The surface covered here is a patch of beta strands and neighbouring loops on an Ig domain-containing protein from Lactococcus, running out to the end of the sequence shown. The binder is an antibody Fv, with its heavy chain (HC) and light chain (LC) each numbered sequentially.

Target: MESLKISLINLSNGLTNSNSHIQYQGYVQNIGWQNPVQDGTIAGTIGNNLRLEALKINLTGNISKYFSISYRAHVENIGWEPFVTDGIISGTVGKGLRIEAIEIQITLK

Starting binder: VH: QVKLVESGGGVVQPGRSLRLSCEASGFTFSDYGMHWVRQAPGKGLEWVAVIGPDDEFKYYADSVKGRFTISRDNSKNTVFMQMDSLRAEDTAVYYCHRYYVSGDYPEDYWGQGTLVTVSS VL: DIQMTQSPSTLSASVGDRVTITCRASQFGSNLSAWYQQKPGKAPKLLIYKTPILESGVPSRFSGSGSETHFTLTISSLQPDDVATYYCQESGLTQLTFGQGTKVEIK

A model of the two together, with the target as the first chain:
């Protein structure tokens, strides 16, 4: 995996608007941590053959008051890591191991 | 150790009001939402309401909407449910329930329940 | 709104039998499906969460499987202590939805 996009869609119950966001940040081969991005913006790179090795995901704004985000990475030679929440790193840093897959869930607090 | 203790159940006539309380301990109460779940005698589990970590985010089952009000006081680690315009079909054991299964360890706790009987 | 349709309503089997309870969601759900056991006069007890994961202290004869809208609870060898009512549960963004329950009895 070299890049990904993540978006919130079909929000309801007073959460749909510009005040609820999904923010994420990738650790990229030879670059390190990129700046955080949100709401469908690319994390990682396209066409440079650079690994995405770790990821942080968190909710911001009104949605973050009531919901947490849970996620885990499938990492080269390791397999599925345990689920983490709300900005905790999933994947590895400085080991040259790529993320192969990601699972993401939103849960009421 | 997490503990949830419901109180305030009793026998009331239709159309009357009752207020349930649930005292929580063993966790940081203000970080988490809480649910009410009820079970009529001999029947299945029915979700009733949820309140978010503060007293603002609230949702109700259609069967109680407009009659029941969930609230909380984080200084007392307590969730409340004000039940107005009670009907015979509201007769049930009412459970206070913490449900949070994010991450690798579930947080699933129930009180022992408090019985509400609505009868003439 | 997600509706959970659970079958059978009542299941009668002998000690040692393999039993299977099924649950179908009316819509695409998350992998956060759960199964509860409830004995008379007691609060429900979580057995399984996130579809296949056993709660701590739950006997290994219990297992969960399924995906998307179809889920199963299996007891590989029914024991007398397993006589109870079982509920499947799914969570939406704000609400919990329970199946109507399956009462498991010994013949």
């Amino acid at each position: 995996m070299e890049s990904l996009k993540i978006s919130l869609i079909n929000l309801s119950n007073g959460l749909t608007n510009s005040n609820s966001h999904i923010q994420y940040q990738g650790y990229v081969q030879n670059i390190g941590w990129q700046n955080p991005v949100q709401d469908g913006t690319i994390a990682g790179t396209i066409g440079n053959n650079l690994r995405l090795e770790a990821l942080k995901i968190n909710l911001t704004g009104n949605i973050s008051k009531y919901f947490s985000i849970s996620y885990r990475a499938h990492v080269e030679n390791i397999g599925w890591e345990p689920f983490v929440t709300d900005g905790i790193i999933s994947g590895t840093v400085g080991k040259g191991l790529r993320i192969e897959a990601i699972e993401i869930q939103i849960t009421l607090k | 150790q997490v503990k949830l203790v419901e109180s305030g159940g009793g026998v009331v006539q239709p159309g009357r009001s009752l207020r349930l309380s649930c005292e929580a301990s063993g966790f940081t109460f203000s970080d988490y939402g809480m649910h009410w779940v009820r079970q009529a005698p001999g029947k299945g589990l029915e979700w009733v309401a949820v309140i978010g970590p503060d007293d603002e985010f609230k949702y109700y089952a259609d069967s109680v909407k407009g009659r029941f009000t969930i609230s909380r006081d984080n200084s007392k680690n307590t969730v409340f449910m004000q039940m107005d315009s009670l009907r015979a079909e509201d007769t049930a054991v009412y459970y206070c329930h913490r449900y949070y299964v994010s991450g690798d360890y579930p947080e699933d706790y129930w009180g022992q329940g408090t019985l509400v009987t609505v009868s003439s | 709104d997600i509706q959970m349709t659970q079958s059978p309503s009542t299941l009668s089997a002998s000690v040692g039998d393999r039993v299977t309870i099924t649950c179908r969601a009316s819509q695409f759900g998350s992998n956060l499906s759960a199964w509860y056991q409830q004995k008379p006069g007691k609060a429900p007890k979580l057995l399984i969460y996130k579809t296949p994961i056993l709660e701590s202290g739950v006997p290994s004869r219990f297992s969960g499987s399924g995906s998307e809208t179809h889920f199963t609870l299996t007891i590989s060898s029914l024991q007398p202590d397993d006589v109870a009512t079982y509920y499947c549960q799914e969570s939406g963004l704000t609400q919990l939805t329970f199946g109507q329950g399956t009462k498991v009895e010994i013949k």

Every structure and outcome below is computed, and nothing has been measured. Residues marked HC or LC are the binder's, and all others are the target's.

Round 1 tries HC F57Y + Y100L, which the model says likely diminishes binding. HC Phe57 in CDR-H2 lies against Leu15, Tyr66, Phe67 and Leu108, while HC Tyr100 in CDR-H3 hydrogen bonds to Ser68 and touches Lys109. The variant has no reliable pose. A hydroxyl may suit the greasy patch poorly, and leucine cannot keep the side-chain bond.

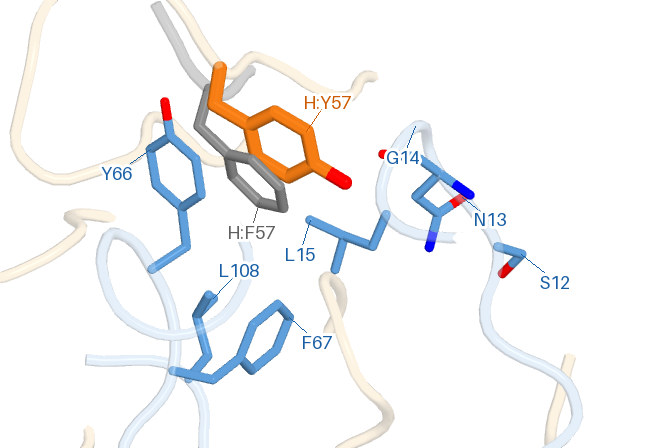
HC F57Y near Leu15, Tyr66, Phe67 and Leu108, with the old side chain gray, the new one orange and target residues blue. In every panel, a dashed line is a polar contact in that particular model; some don't hold up in repeat predictions, and the text doesn't count them.

With HC D54R + F57L + S102T in round 2, the binder is expected to hold less strongly. HC Asp54 normally rests on Tyr66, and HC Ser102 bonds to Ser70. The model cannot place this variant, so I can only suspect the lost ring or the positive charge near Lys65.

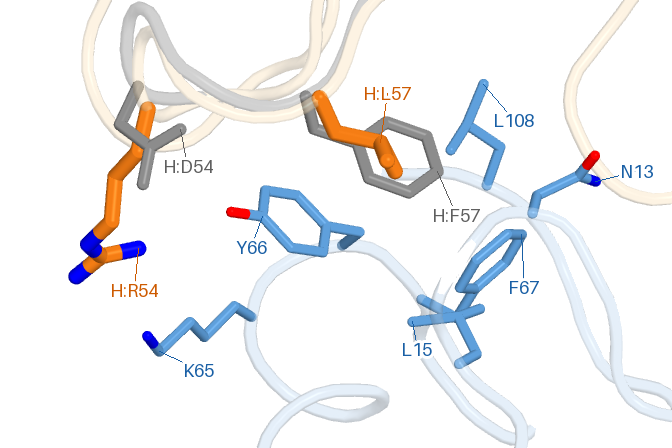
HC F57L + D54R near Leu15, Lys65, Tyr66 and Phe67.

In round 3, HC V50L + Y59H + LC N31H appears to impair predicted binding. Beforehand, HC Val50 meets Leu108, HC Tyr59 bonds to the Asn13 backbone, and LC Asn31 grazes Glu103 and Gln105. Afterwards the pose is uncertain, and the three effects cannot be separated.

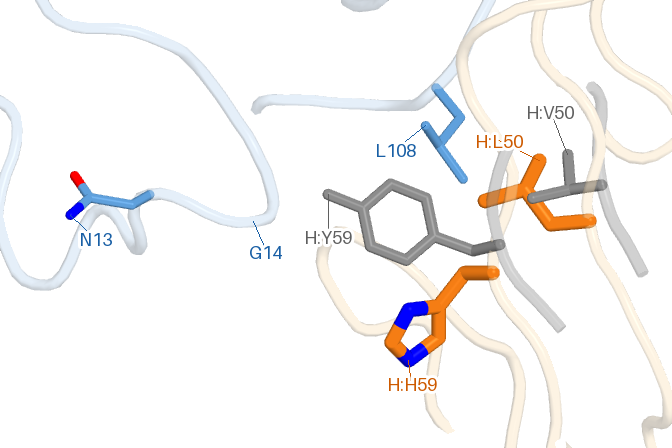
HC Y59H + V50L near Asn13, Gly14 and Leu108.

Round 4 brings HC H35I + G52N, and in silico affinity declines relative to the best design so far. HC His35 only brushes Leu108, as HC Gly52 does Tyr66. Such light contacts don't explain why the model loses track of the pose.

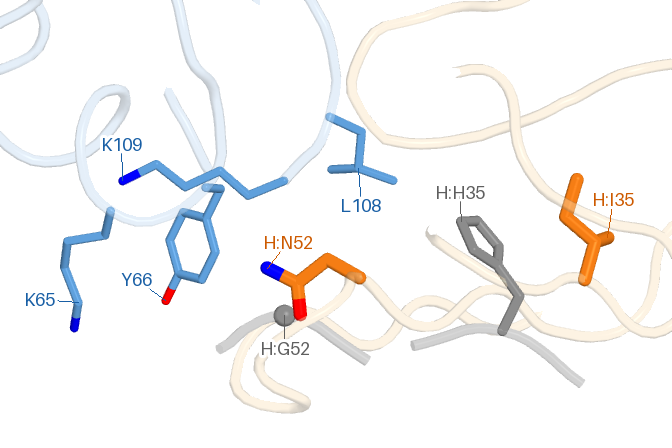
HC G52N + H35I near Tyr66 and Leu108.

Once HC Y100T + LC L32V is introduced in round 5, the Fv becomes a weaker binder in the model, with no dependable pose. Both side chains shrink, so they may fall short of their partners, Ser68 and Lys109 for HC Tyr100 and Gln105 for LC Leu32.

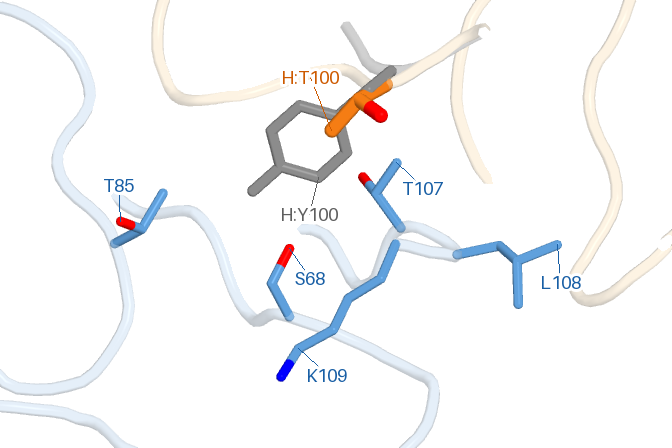
HC Y100T near Ser68 and Lys109.

For round 6, HC D104T + LC N31S, the predicted outcome is essentially no change. HC Thr104 gives up the aspartate's faint touch on Phe83, while LC Ser31 meets that ring and hydrogen bonds to Glu103. The new contacts bring no net gain, and the starting design stays.

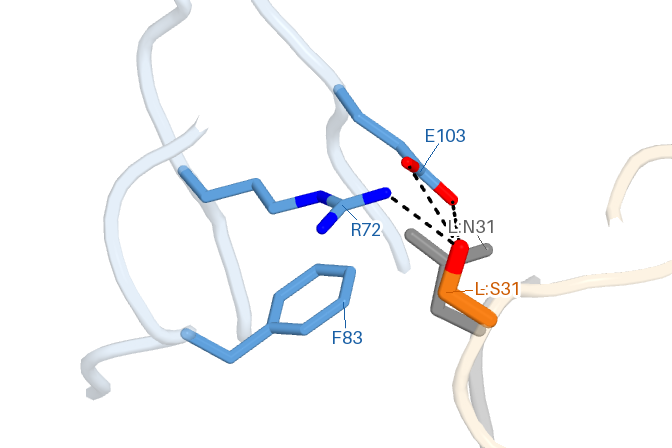
LC N31S near Arg72, Phe83 and Glu103.

Round 7 tests HC Y32G + Y100K, which by the model's account likely diminishes binding. Both tyrosines lean on Lys109, and the variant has no trustworthy pose. Removing both rings at once may leave that end of the target poorly supported.

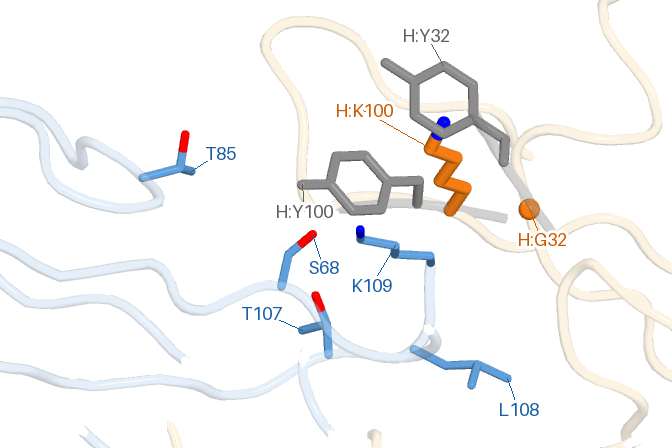
HC Y100K + Y32G near Ser68, Leu108 and Lys109.

Edited by HC D31E + Y32K in round 8, the binder is predicted to bind more strongly, and both changes carry forward. In CDR-H1, HC Glu31 grazes Lys109 just as the aspartate does, and HC Lys32 touches it less than the tyrosine does. LC Asn31 gains a bond to Glu103, but the local contacts don't explain the improvement.

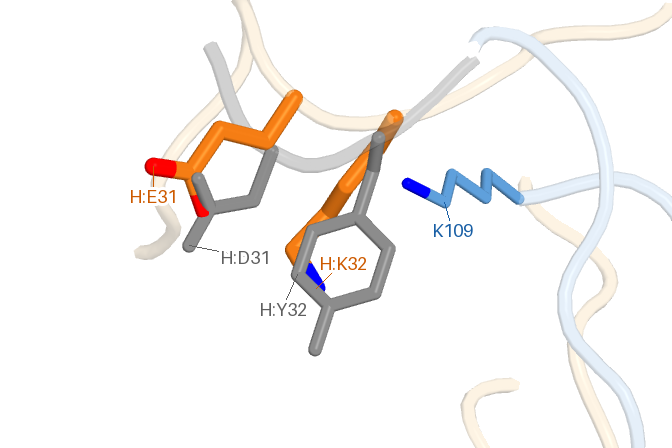
HC Y32K + D31E beside Lys109.

In round 9, HC D54L + F57V appears to impair modelled binding severely, leaving no credible pose. Leucine cannot make the hydrogen bond that HC Asp54 now forms with Tyr66, and valine is probably too small to span the HC Phe57 patch.

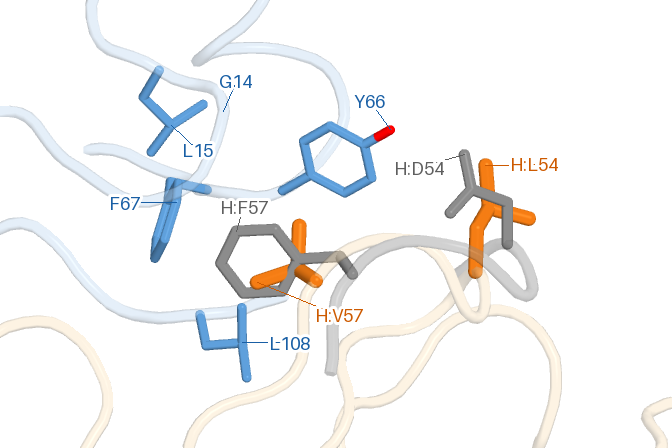
HC F57V + D54L near Leu15, Tyr66, Phe67 and Leu108.

With HC G33S + P53I in round 10, computed affinity improves over the best design so far, and the pair is kept. HC Ser33 retains glycine's backbone bond to Lys109, adds a second bond to that backbone, and contacts Leu108. HC Ile53 sits on Tyr66 as the proline does.

Elsewhere, HC Asp54 gains a salt bridge to Lys65, HC Tyr100 reaches Thr107 and HC Ser102 recovers its Ser70 bond, although HC Val50 leaves Leu108. The added polar contacts plausibly help, but neither change is tested alone.

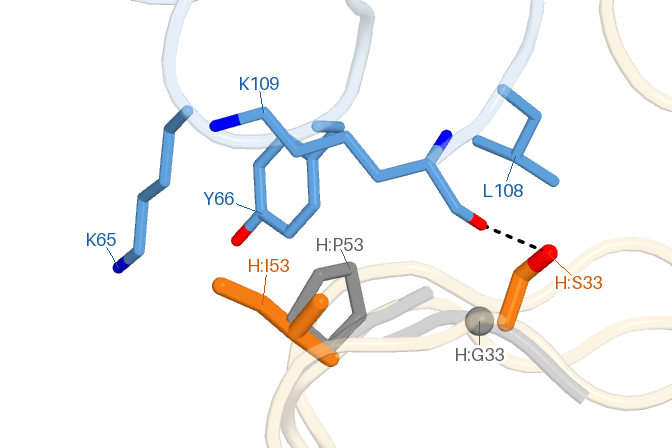
HC P53I + G33S near Lys65, Tyr66, Leu108 and Lys109.

Once HC F57V + Y100T + LC K50E goes in for round 11, the Fv is predicted to be a much weaker binder, and its placement is uncertain. Two rings that flank Leu108 disappear together. LC Lys50 only skims Phe83 and Gln105, but an acid there might be repelled by nearby Glu103.

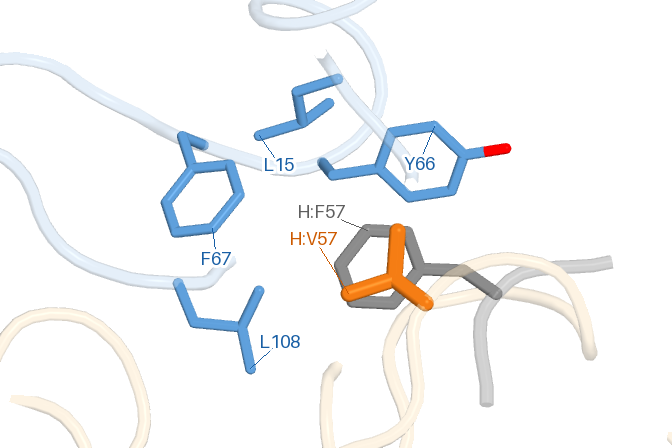
HC F57V near Leu15, Tyr66, Phe67 and Leu108.

The computed outcome of HC S33I + S102T + D104L, round 12, is a loss. HC Ile33 touches Leu108 and Lys109 but drops both of serine's hydrogen bonds. HC Thr102 keeps Thr107 without bonding to Ser70, and HC Leu104 comes off Phe83. The Lys65 salt bridge goes too, as do the contacts of HC Ile53 with Tyr66 and HC Tyr100 with Thr107, suggesting a general loosening.

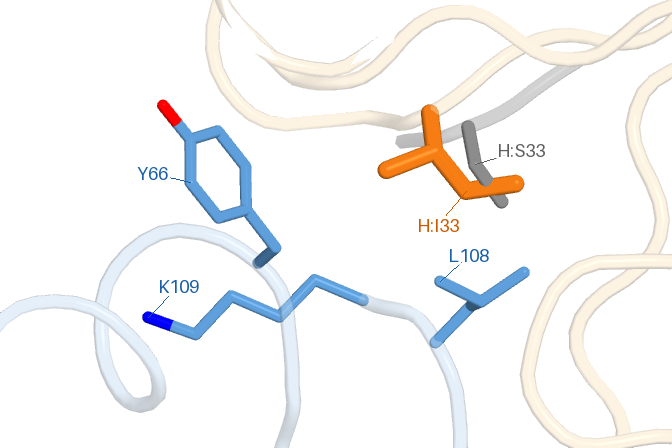
HC S33I near Tyr66, Leu108 and Lys109.

Round 13 is HC K32N + F57H + Y100D, and the model says it likely diminishes binding a great deal. No convincing pose emerges. HC Lys32 has little contact to lose, so I would look first at the smaller, more polar side chains replacing the two rings around Leu108.

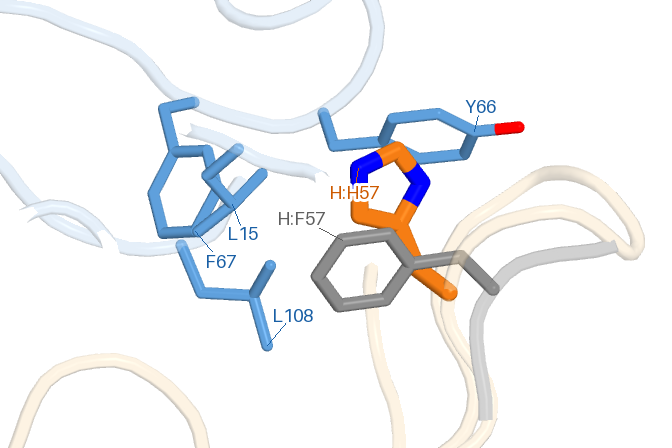
HC F57H near Leu15, Tyr66, Phe67 and Leu108.

Given LC L32R alone in round 14, the binder is expected to bind more strongly, and the change is kept. In CDR-L1, the leucine scarcely reaches Gln105 and Thr107, whereas arginine hydrogen bonds to Thr107 and the Ile106 backbone. A long hydrogen bond donor seems to suit this strand's exposed polar groups.

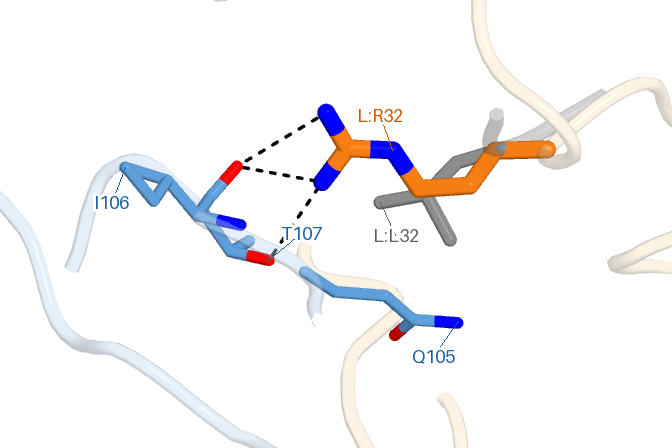
LC L32R near Gln105, Ile106 and Thr107.

In round 15, HC F57W appears to impair predicted binding. Tryptophan keeps Leu15, Tyr66 and Phe67 and adds Asn13, but loses Leu108, while HC Tyr59 loses its bond to the Gly14 backbone. As this is a lone change, it suggests the larger ring fits less well than phenylalanine.

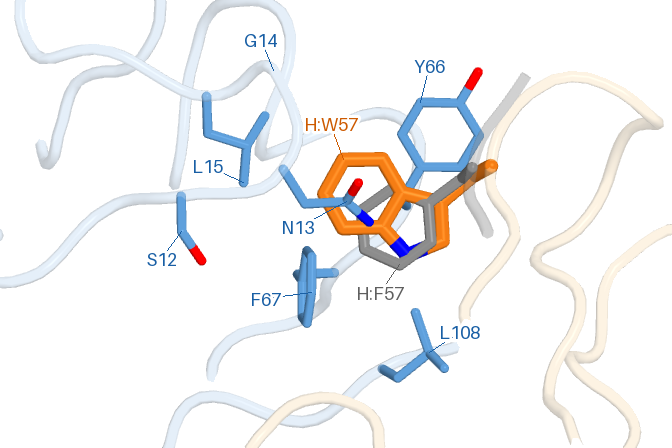
HC F57W near Asn13, Gly14, Leu15, Tyr66, Phe67 and Leu108.

Round 16 combines HC Y59P + Y100R + S102F, and in silico affinity improves over the best design so far, so all three stay. HC Pro59 still touches Asn13 but gives up tyrosine's backbone bonds to Asn13 and Gly14. HC Arg100 keeps the Ser68 bond and Lys109 contact and adds a bond to the Leu108 backbone. HC Phe102 trades serine's Ser70 bond and Thr107 contact for a broad footprint on Ser68, Ser70 and Thr85.

HC Val50, HC Phe57 and HC Asp104 pick up Leu108, Asn13 and Phe83 respectively, while LC Arg32 loses its Thr107 bond. Arginine's reach and multiple donors may offer what the earlier replacements of HC Tyr100, including lysine, do not, but the credit belongs to the trio.

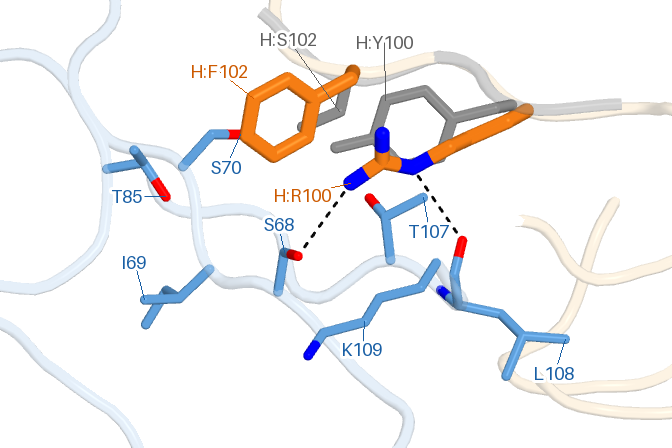
HC Y100R + S102F near Ser68, Ser70, Thr85, Leu108 and Lys109.

The best design overall carries HC D31E + Y32K + G33S + P53I + Y59P + Y100R + S102F and LC L32R. It is predicted to bind far better than the start, with a confidently modelled interface.

Final binder: VH: QVKLVESGGGVVQPGRSLRLSCEASGFTFSEKSMHWVRQAPGKGLEWVAVIGIDDEFKPYADSVKGRFTISRDNSKNTVFMQMDSLRAEDTAVYYCHRYRVFGDYPEDYWGQGTLVTVSS VL: DIQMTQSPSTLSASVGDRVTITCRASQFGSNRSAWYQQKPGKAPKLLIYKTPILESGVPSRFSGSGSETHFTLTISSLQPDDVATYYCQESGLTQLTFGQGTKVEIK

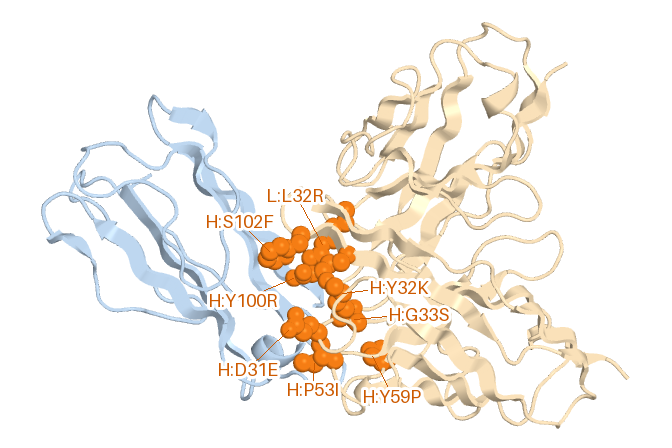
The final complex, with the target pale blue, the binder pale orange and side chains that differ from the start as orange spheres.

For this target, the predictions favor hydrophobic cover over Leu15, Tyr66, Phe67 and Leu108, centred on HC Phe57 and supported by HC Val50, HC Ile53 and LC Leu93. They also favor hydrogen bonds to the backbone from Ile106 to Lys109, supplied by a small HC Ser33 and by LC Arg32, HC Arg98 and HC Arg100. Around these, the best design pairs HC Asp54 with Lys65 and LC Lys50 with Glu103, and lays HC Phe102 across Ser68, Ser70 and Thr85.

The predictions argue against replacing HC Phe57, shortening HC Arg100, putting a bulky hydrophobe in place of HC Ser33, or removing either salt bridge. Most of those warnings rest on combined changes, so the clearest preferences are phenylalanine over tryptophan at HC 57 and arginine over leucine at LC 32.